A phenylalanine, set beside a leucine on a helix, marks the site considered here on the polysaccharide pyruvyl transferase domain-containing protein of Picosynechococcus sp. PCC 7117.

Target sequence: MGYSWDFNLYSDRNPYDPSVKLSTHDQTKIAQQYVDLVRYIAQTYIDLGFYISHIPFALEDDLFAKSCLSDLPIKFYKFTNNPYQVFDNLQSLEGFIPTRLHAHIFSAIARIPFFSISYGAKTKNILRLLQVPRSSSVDYNLLLEIHNFSQDLELPKPPNFVCKEKHLLSLSTESKVAIEKCLLRLANAD

Starting 65-residue minibinder: MDEEIKEVLEEAKKDPEIQEIIEYLRKQGVNPYIILNYIYSEIKKKPLMKKLSDEELDEVVEFVR

Computed backbone of the complex, before any changes:
């Protein structure tokens, strides 16, 4: 059984004030920190005896994962625009670590256990809509402040939050329409 | 700048398939450091494990521009 996650770096904007563009120096530190975080998470679950898969939600995520993780015992799924193939890839997982908005939505609908790495306002809104507990997410903004992952980042062993079907059915019509649009638009269509 | 990174960047200039992917990644807004990781991995067949200085990153940004 294995984990899979989607790794994506957030843009050139300050996460606390989007009107402020980050310097090249700050963007580099964030990018290097994110690569270190992704490798730390992968190694942590490998050390616990899990089989690890990467399921991309954009072509650039596939390229990123292969570029940064190819020395690790990870199964790299090929990027696909077909939502049914994405669900098929997800169904075999004991747990999943989404980062992209679409990855969170697919995890919820597939009703697989997940632990969120949340970034951006849209992702935080989805966590609230899905009632994801604090124990099942970490804020991306913490990447700028984490100095020791083993002491400062608590990971579930394994992810254990599952969206209940009854909750998904109780969502407002507007929320259901937004979710359906995400299912029809994969990350490479942004 | 690290000589291995210079070699990798020079080899990437000569490979039109790598250049096509670099352009795609730039269009998607991928960070230049992540683009360097792609280039290094394609040429060396292993992940880049080195941290870059500000000067080295500026050269990478100029290259992928």

All structures and outcomes are computed estimates of the interface, untested by experiment. Each mutant is made from, and compared with, the best design so far, called the baseline. Replacements are always in the binder.

## Leu25 and Lys51

What do p.Leu25Phe and p.Lys51Phe do together? They are predicted to be deleterious. In binder helix 2, Phe25 touches target Glu60 and Leu63 as leucine does. Loop residue 51 still meets target Gln32 but loses its salt bridge to Asp36, a plausible cost.

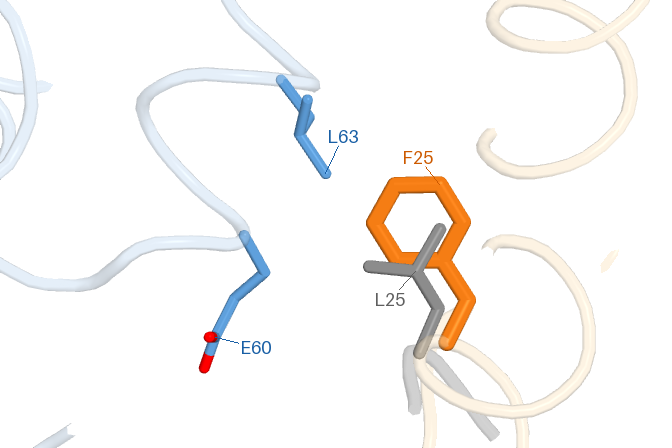
The replacement p.Leu25Phe near target Glu60 and Leu63, with the old side chain gray, the new one orange and target residues blue. In every panel, a dashed line is a polar contact in that particular model; the text follows the consensus of the predictions, so the two can differ.

## Val30 and Tyr33

How does p.Val30Leu fare with p.Tyr33Ser? The prediction is deleterious. In the baseline, loop residue Val30 touches target Glu60, while Tyr33 in helix 3 covers target Ala31, Gln32 and Val35. The mutant cannot be placed reliably, so blaming the lost ring is only an inference.

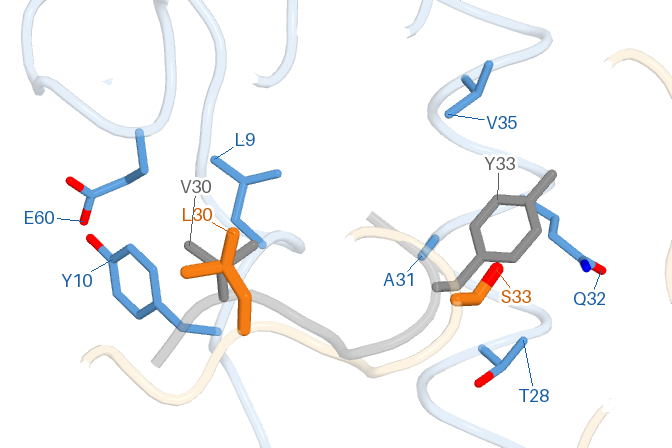
The replacements p.Val30Leu and p.Tyr33Ser, with target Ala31, Gln32, Val35 and Glu60.

## Ile34 and Pro47

What follows from p.Ile34Met plus p.Pro47Lys? A strongly deleterious effect is predicted. Ile34 in helix 3 ordinarily rests against target Leu9, Ala31 and Phe64, and loop residue Pro47 against target Cys68 and Asp71. Flexible side chains may fit these patches poorly, but the mutant's position is uncertain.

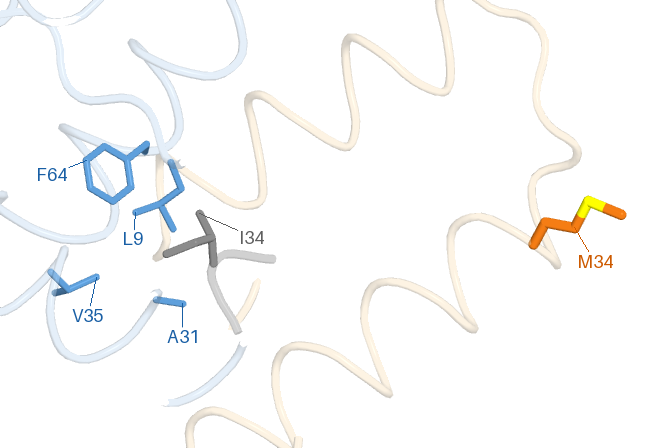
The replacement p.Ile34Met, laid onto the baseline pose beside target Leu9, Ala31 and Phe64.

## Tyr33 and Lys51

What if p.Tyr33Ser accompanies p.Lys51Thr? This mutant is predicted to be deleterious. Ser33 keeps target Gln32 but loses Ala31 and Val35, and Thr51 only grazes target Gln32 and Asp36. Both seem too short, and threonine has no charge for a salt bridge.

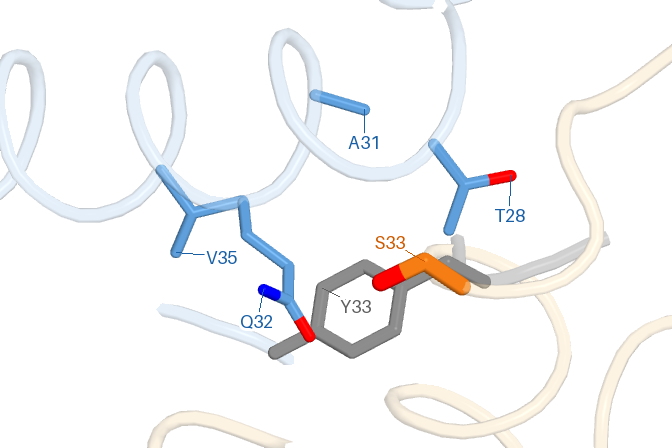
A view of p.Tyr33Ser with target Ala31, Gln32 and Val35.

## Gln28 and Lys51

How do p.Gln28Phe and p.Lys51Asn compare with the baseline? They are computed to be deleterious. Gln28 in helix 2 originally touches target Glu60, and Lys51 pairs with target Asp36. Removing that positive charge may matter, though no dependable arrangement emerges to show it.

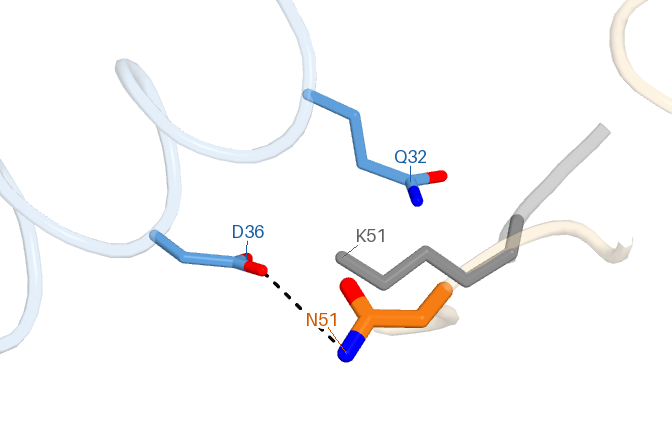
The replacement p.Lys51Asn beside target Gln32 and Asp36.

## Asn31 and Met49

What comes of two loop replacements, p.Asn31Ser and p.Met49Phe? The predicted effect is deleterious. Ser31 only brushes target Ala31, which asparagine lies against. Phe49 keeps methionine's contact with target Arg39 and adds Asp71, so an added contact does not guarantee a gain.

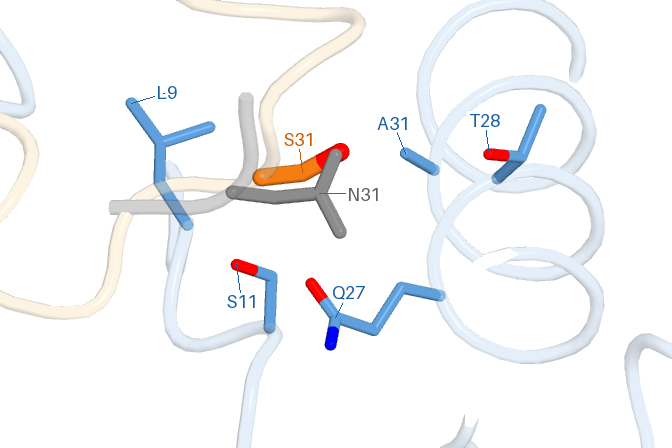
A view of p.Asn31Ser with target Ser11, Gln27 and Ala31.

## Lys51 and Asp54

Does p.Lys51Gln with p.Asp54Glu make a difference? The pair is predicted to be neutral, and the baseline stays. Gln51 trades the salt bridge for hydrogen bonds to target Gln32 and Asp36. In helix 4, Glu54 loses a hydrogen bond to target His25 but forms a salt bridge with Lys29. These exchanges may balance.

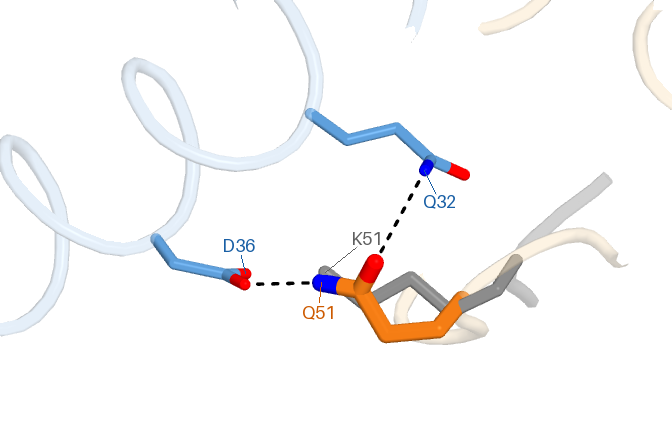
The replacement p.Lys51Gln near target Gln32 and Asp36.

## Pro47

What does p.Pro47Phe do alone? It is predicted to be strongly deleterious. Proline sits against target Cys68 and Asp71, whereas the mutant has no trustworthy placement. The loop probably needs proline's compactness or its backbone constraint.

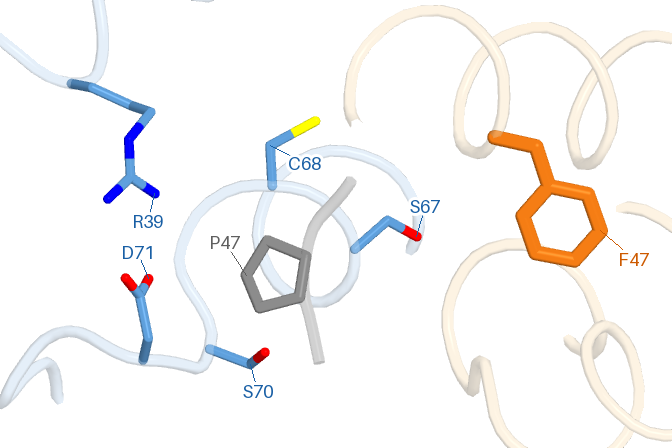
The replacement p.Pro47Phe, overlaid on the baseline pose near target Cys68 and Asp71.

## Leu25 and Lys46

And p.Leu25Asn with p.Lys46Arg? Together they are predicted to be deleterious. Asn25 gives up leucine's contacts with target Glu60 and Leu63, while loop position 46 makes no lasting contact in either form. Lost hydrophobic packing is the likelier cause.

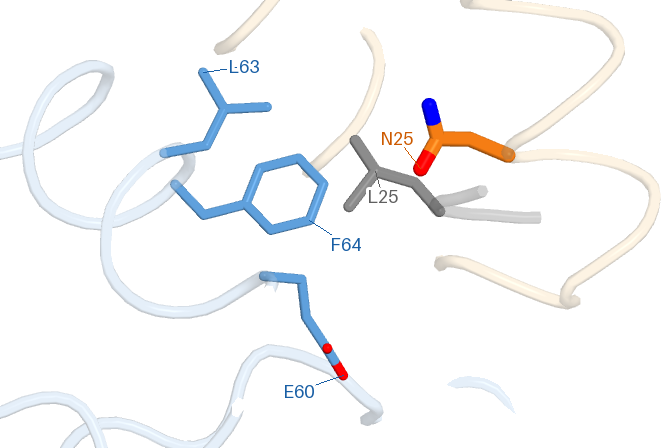
A view of p.Leu25Asn with target Glu60, Leu63 and Phe64.

## Tyr38

How does the design respond to p.Tyr38Gln in helix 3? The replacement is predicted to be beneficial and enters the baseline. Tyrosine only skims target Leu63 and Ser67, but glutamine settles against Leu63, perhaps because a slimmer side chain seats better. Elsewhere, binder Asn31 gains a hydrogen bond to the backbone of target Gln27, and binder Asp54 and Leu57 reach target Lys29 and Gln32, respectively.

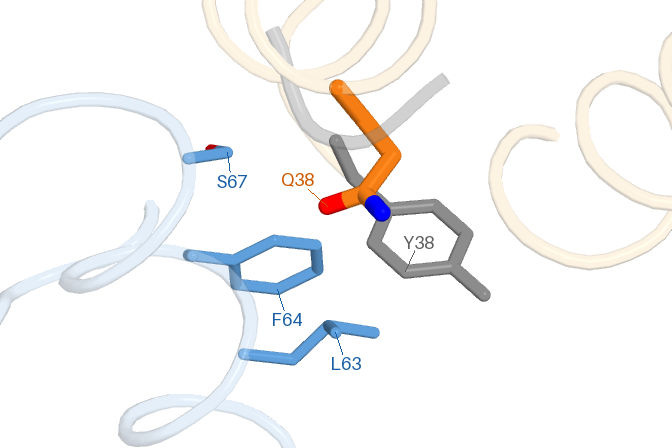
The replacement p.Tyr38Gln beside target Leu63, Phe64 and Ser67.

## Tyr24

What is the effect of p.Tyr24Asn in helix 2? The prediction is strongly deleterious. Neither residue steadily touches the target in this background, so direct contacts offer no explanation. Binder Asp54 and Leu57 lose their new contacts while Tyr33 gains target Thr28, suggesting that Tyr24 helps position the binder's helices.

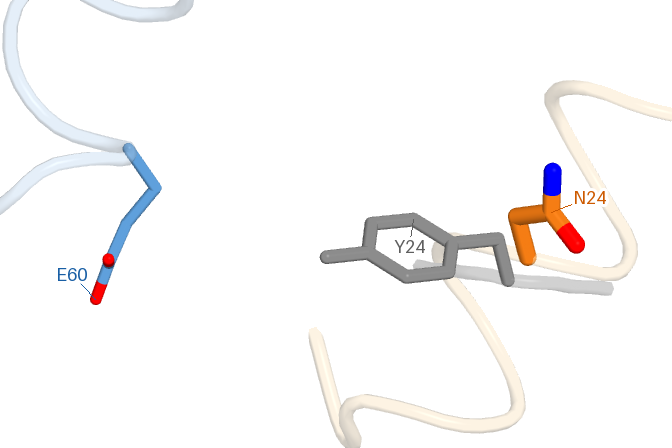
A view of p.Tyr24Asn with target Glu60.

## Tyr33 and Lys50

Where do p.Tyr33Val and p.Lys50Val lead? They are predicted to be strongly deleterious, and the mutant's placement is unresolved. Loop residue Lys50 hardly reaches target Gln32, whereas Tyr33 spans target Ala31, Gln32 and Val35. Valine offers less surface and favors helices less, though either replacement could contribute.

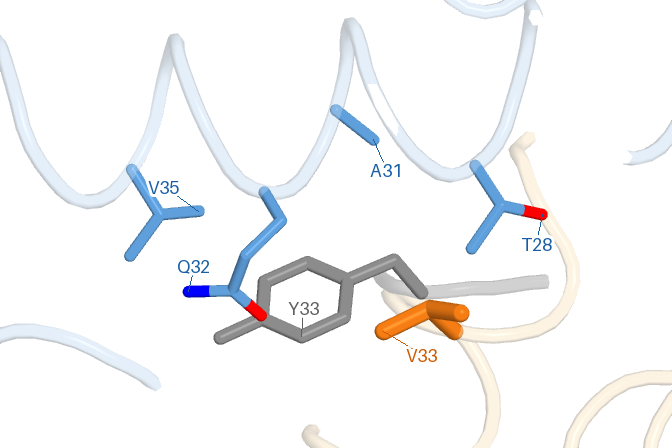
The replacement p.Tyr33Val near target Ala31, Gln32 and Val35.

## Val30 and Lys51

What about p.Val30Phe with p.Lys51Leu? A strongly deleterious outcome is predicted. Baseline Val30 now touches target Phe64, and Lys51 bonds to target Gln33 and Asp36. Crowding and lost polar pairing are both plausible, but the modelled complex is too uncertain to tell.

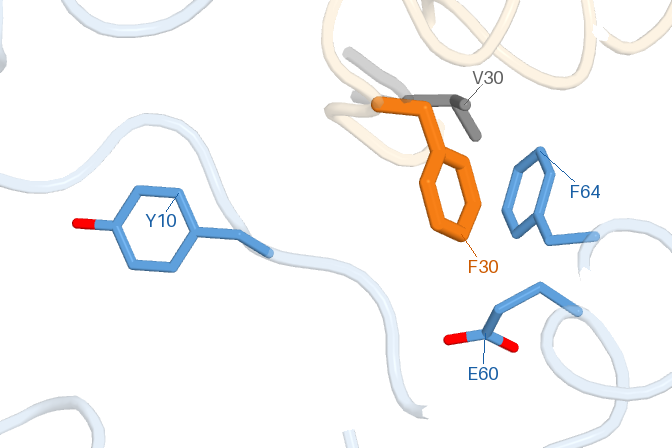
A view of p.Val30Phe with target Tyr10, Glu60 and Phe64.

## Met49 and Val61

How do p.Met49Lys and p.Val61Ile fare? They are predicted to be beneficial, and both carry forward. Lys49 still lies against target Arg39, despite their like charges, and adds a salt bridge to target Asp71. In helix 4, the larger Ile61 keeps target Thr24 and Thr28 and adds His25. Either gain may outweigh binder Leu57 losing target Gln32.

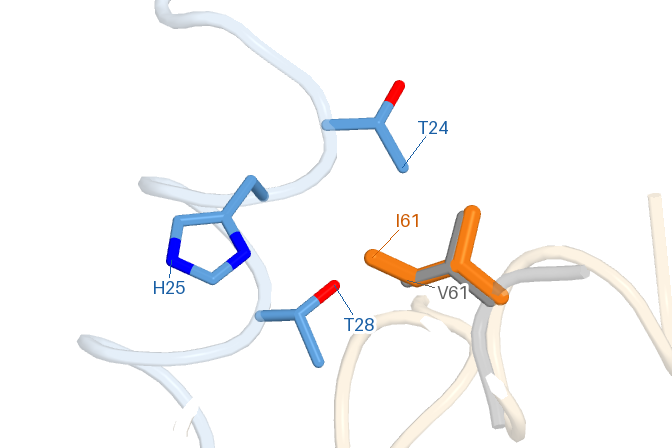
The replacement p.Val61Ile beside target Thr24, His25 and Thr28.

## Pro32 and Gln38

What happens when p.Pro32Ala joins the reversion p.Gln38Tyr? The predicted result is neutral, and neither is kept. In helix 3, Ala32 loses proline's faint touch on target Thr24 and Thr28. Position 38 only grazes the target either way, and binder Asp54 loses packing against target Lys29. Glutamine's earlier advantage may depend on context.

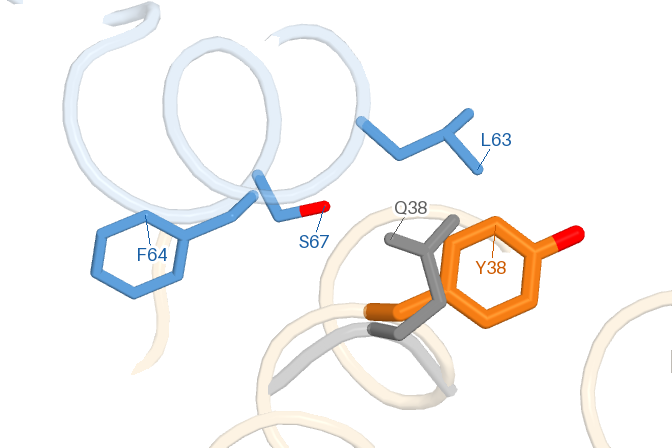
A view of p.Gln38Tyr with target Leu63, Phe64 and Ser67.

## Asp54 and Ile61

What do p.Asp54Leu and p.Ile61Leu bring to helix 4? They are predicted to be strongly deleterious. Leu54 retains target His25 but loses the salt bridge to Lys29, and Leu61 keeps only target Thr24. Contacts with target Phe64 and Val35 are also lost, while others form with Leu59 and Ala31. Both charge and side-chain branching may matter here.

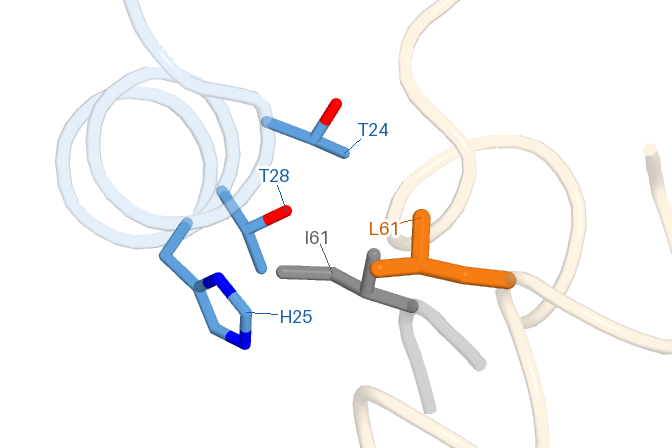
The replacement p.Ile61Leu near target Thr24, His25 and Thr28.

## Val30

Does p.Val30Ile change anything? It is predicted to be neutral and is not retained. Both side chains rest on target Phe64, so the extra carbon apparently adds little.

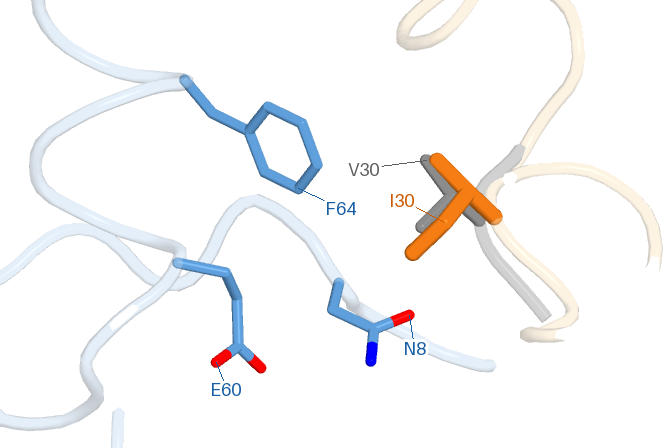
A view of p.Val30Ile with target Asn8, Glu60 and Phe64.

## Ile21 and Ser41

What results from p.Ile21Arg and p.Ser41Tyr? This mutant is predicted to be beneficial and becomes the baseline. Position 21 in helix 2 makes no persistent target contact either way. In helix 3, serine touches only target Ser67, while Tyr41 spreads across Lys66, Ser67 and Ser70, making the ring the likelier contributor. Binder Ile34 also gains target Ala31, as binder Leu25 loses target Phe64.

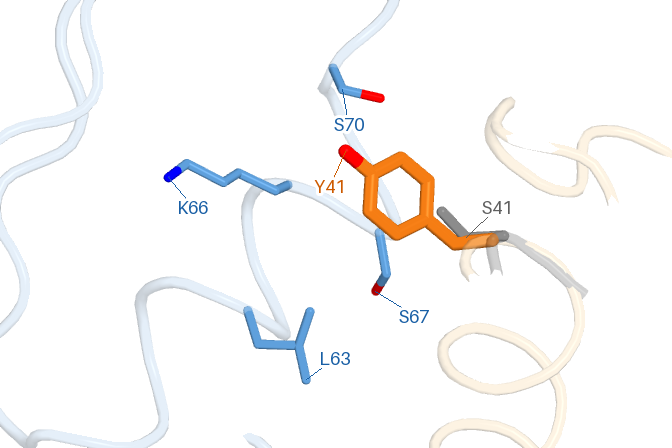
The replacement p.Ser41Tyr beside target Lys66, Ser67 and Ser70.

## What the target favors

The best design combines p.Ile21Arg, p.Tyr38Gln, p.Ser41Tyr, p.Met49Lys and p.Val61Ile. Its interface is confidently modelled and predicted to be far better than the starting one.

Final sequence: MDEEIKEVLEEAKKDPEIQERIEYLRKQGVNPYIILNQIYYEIKKKPLKKKLSDEELDEVIEFVR

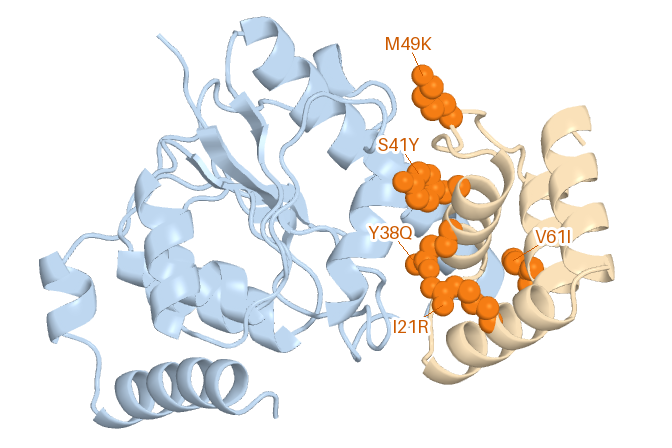
The final complex, with the target pale blue, the binder pale orange and side chains that differ from the start as orange spheres.

The predictions favor broad packing from binder helix 3: Tyr33 over target Ala31, Gln32 and Val35, Ile34 against target Ala31 and Phe64, and Tyr41 along target Lys66, Ser67 and Ser70. Gln38 suits target Leu63, though its benefit seems conditional. Compact Pro47 fits by target Cys68, and branched Ile61 by target Thr24, His25 and Thr28.

Around this packing, they favor complementary charges, with binder Lys49, Lys51 and Asp54 facing target Asp71, Asp36 and Lys29, respectively. Gln51 and Glu54 are tolerated together, as is isoleucine at binder position 30.

They disfavor asparagine at binder position 24, despite its lack of steady contact, and phenylalanine at 47. Paired replacements also suggest, less certainly, avoiding small residues at 33 and hydrophobic ones at 51 or 54.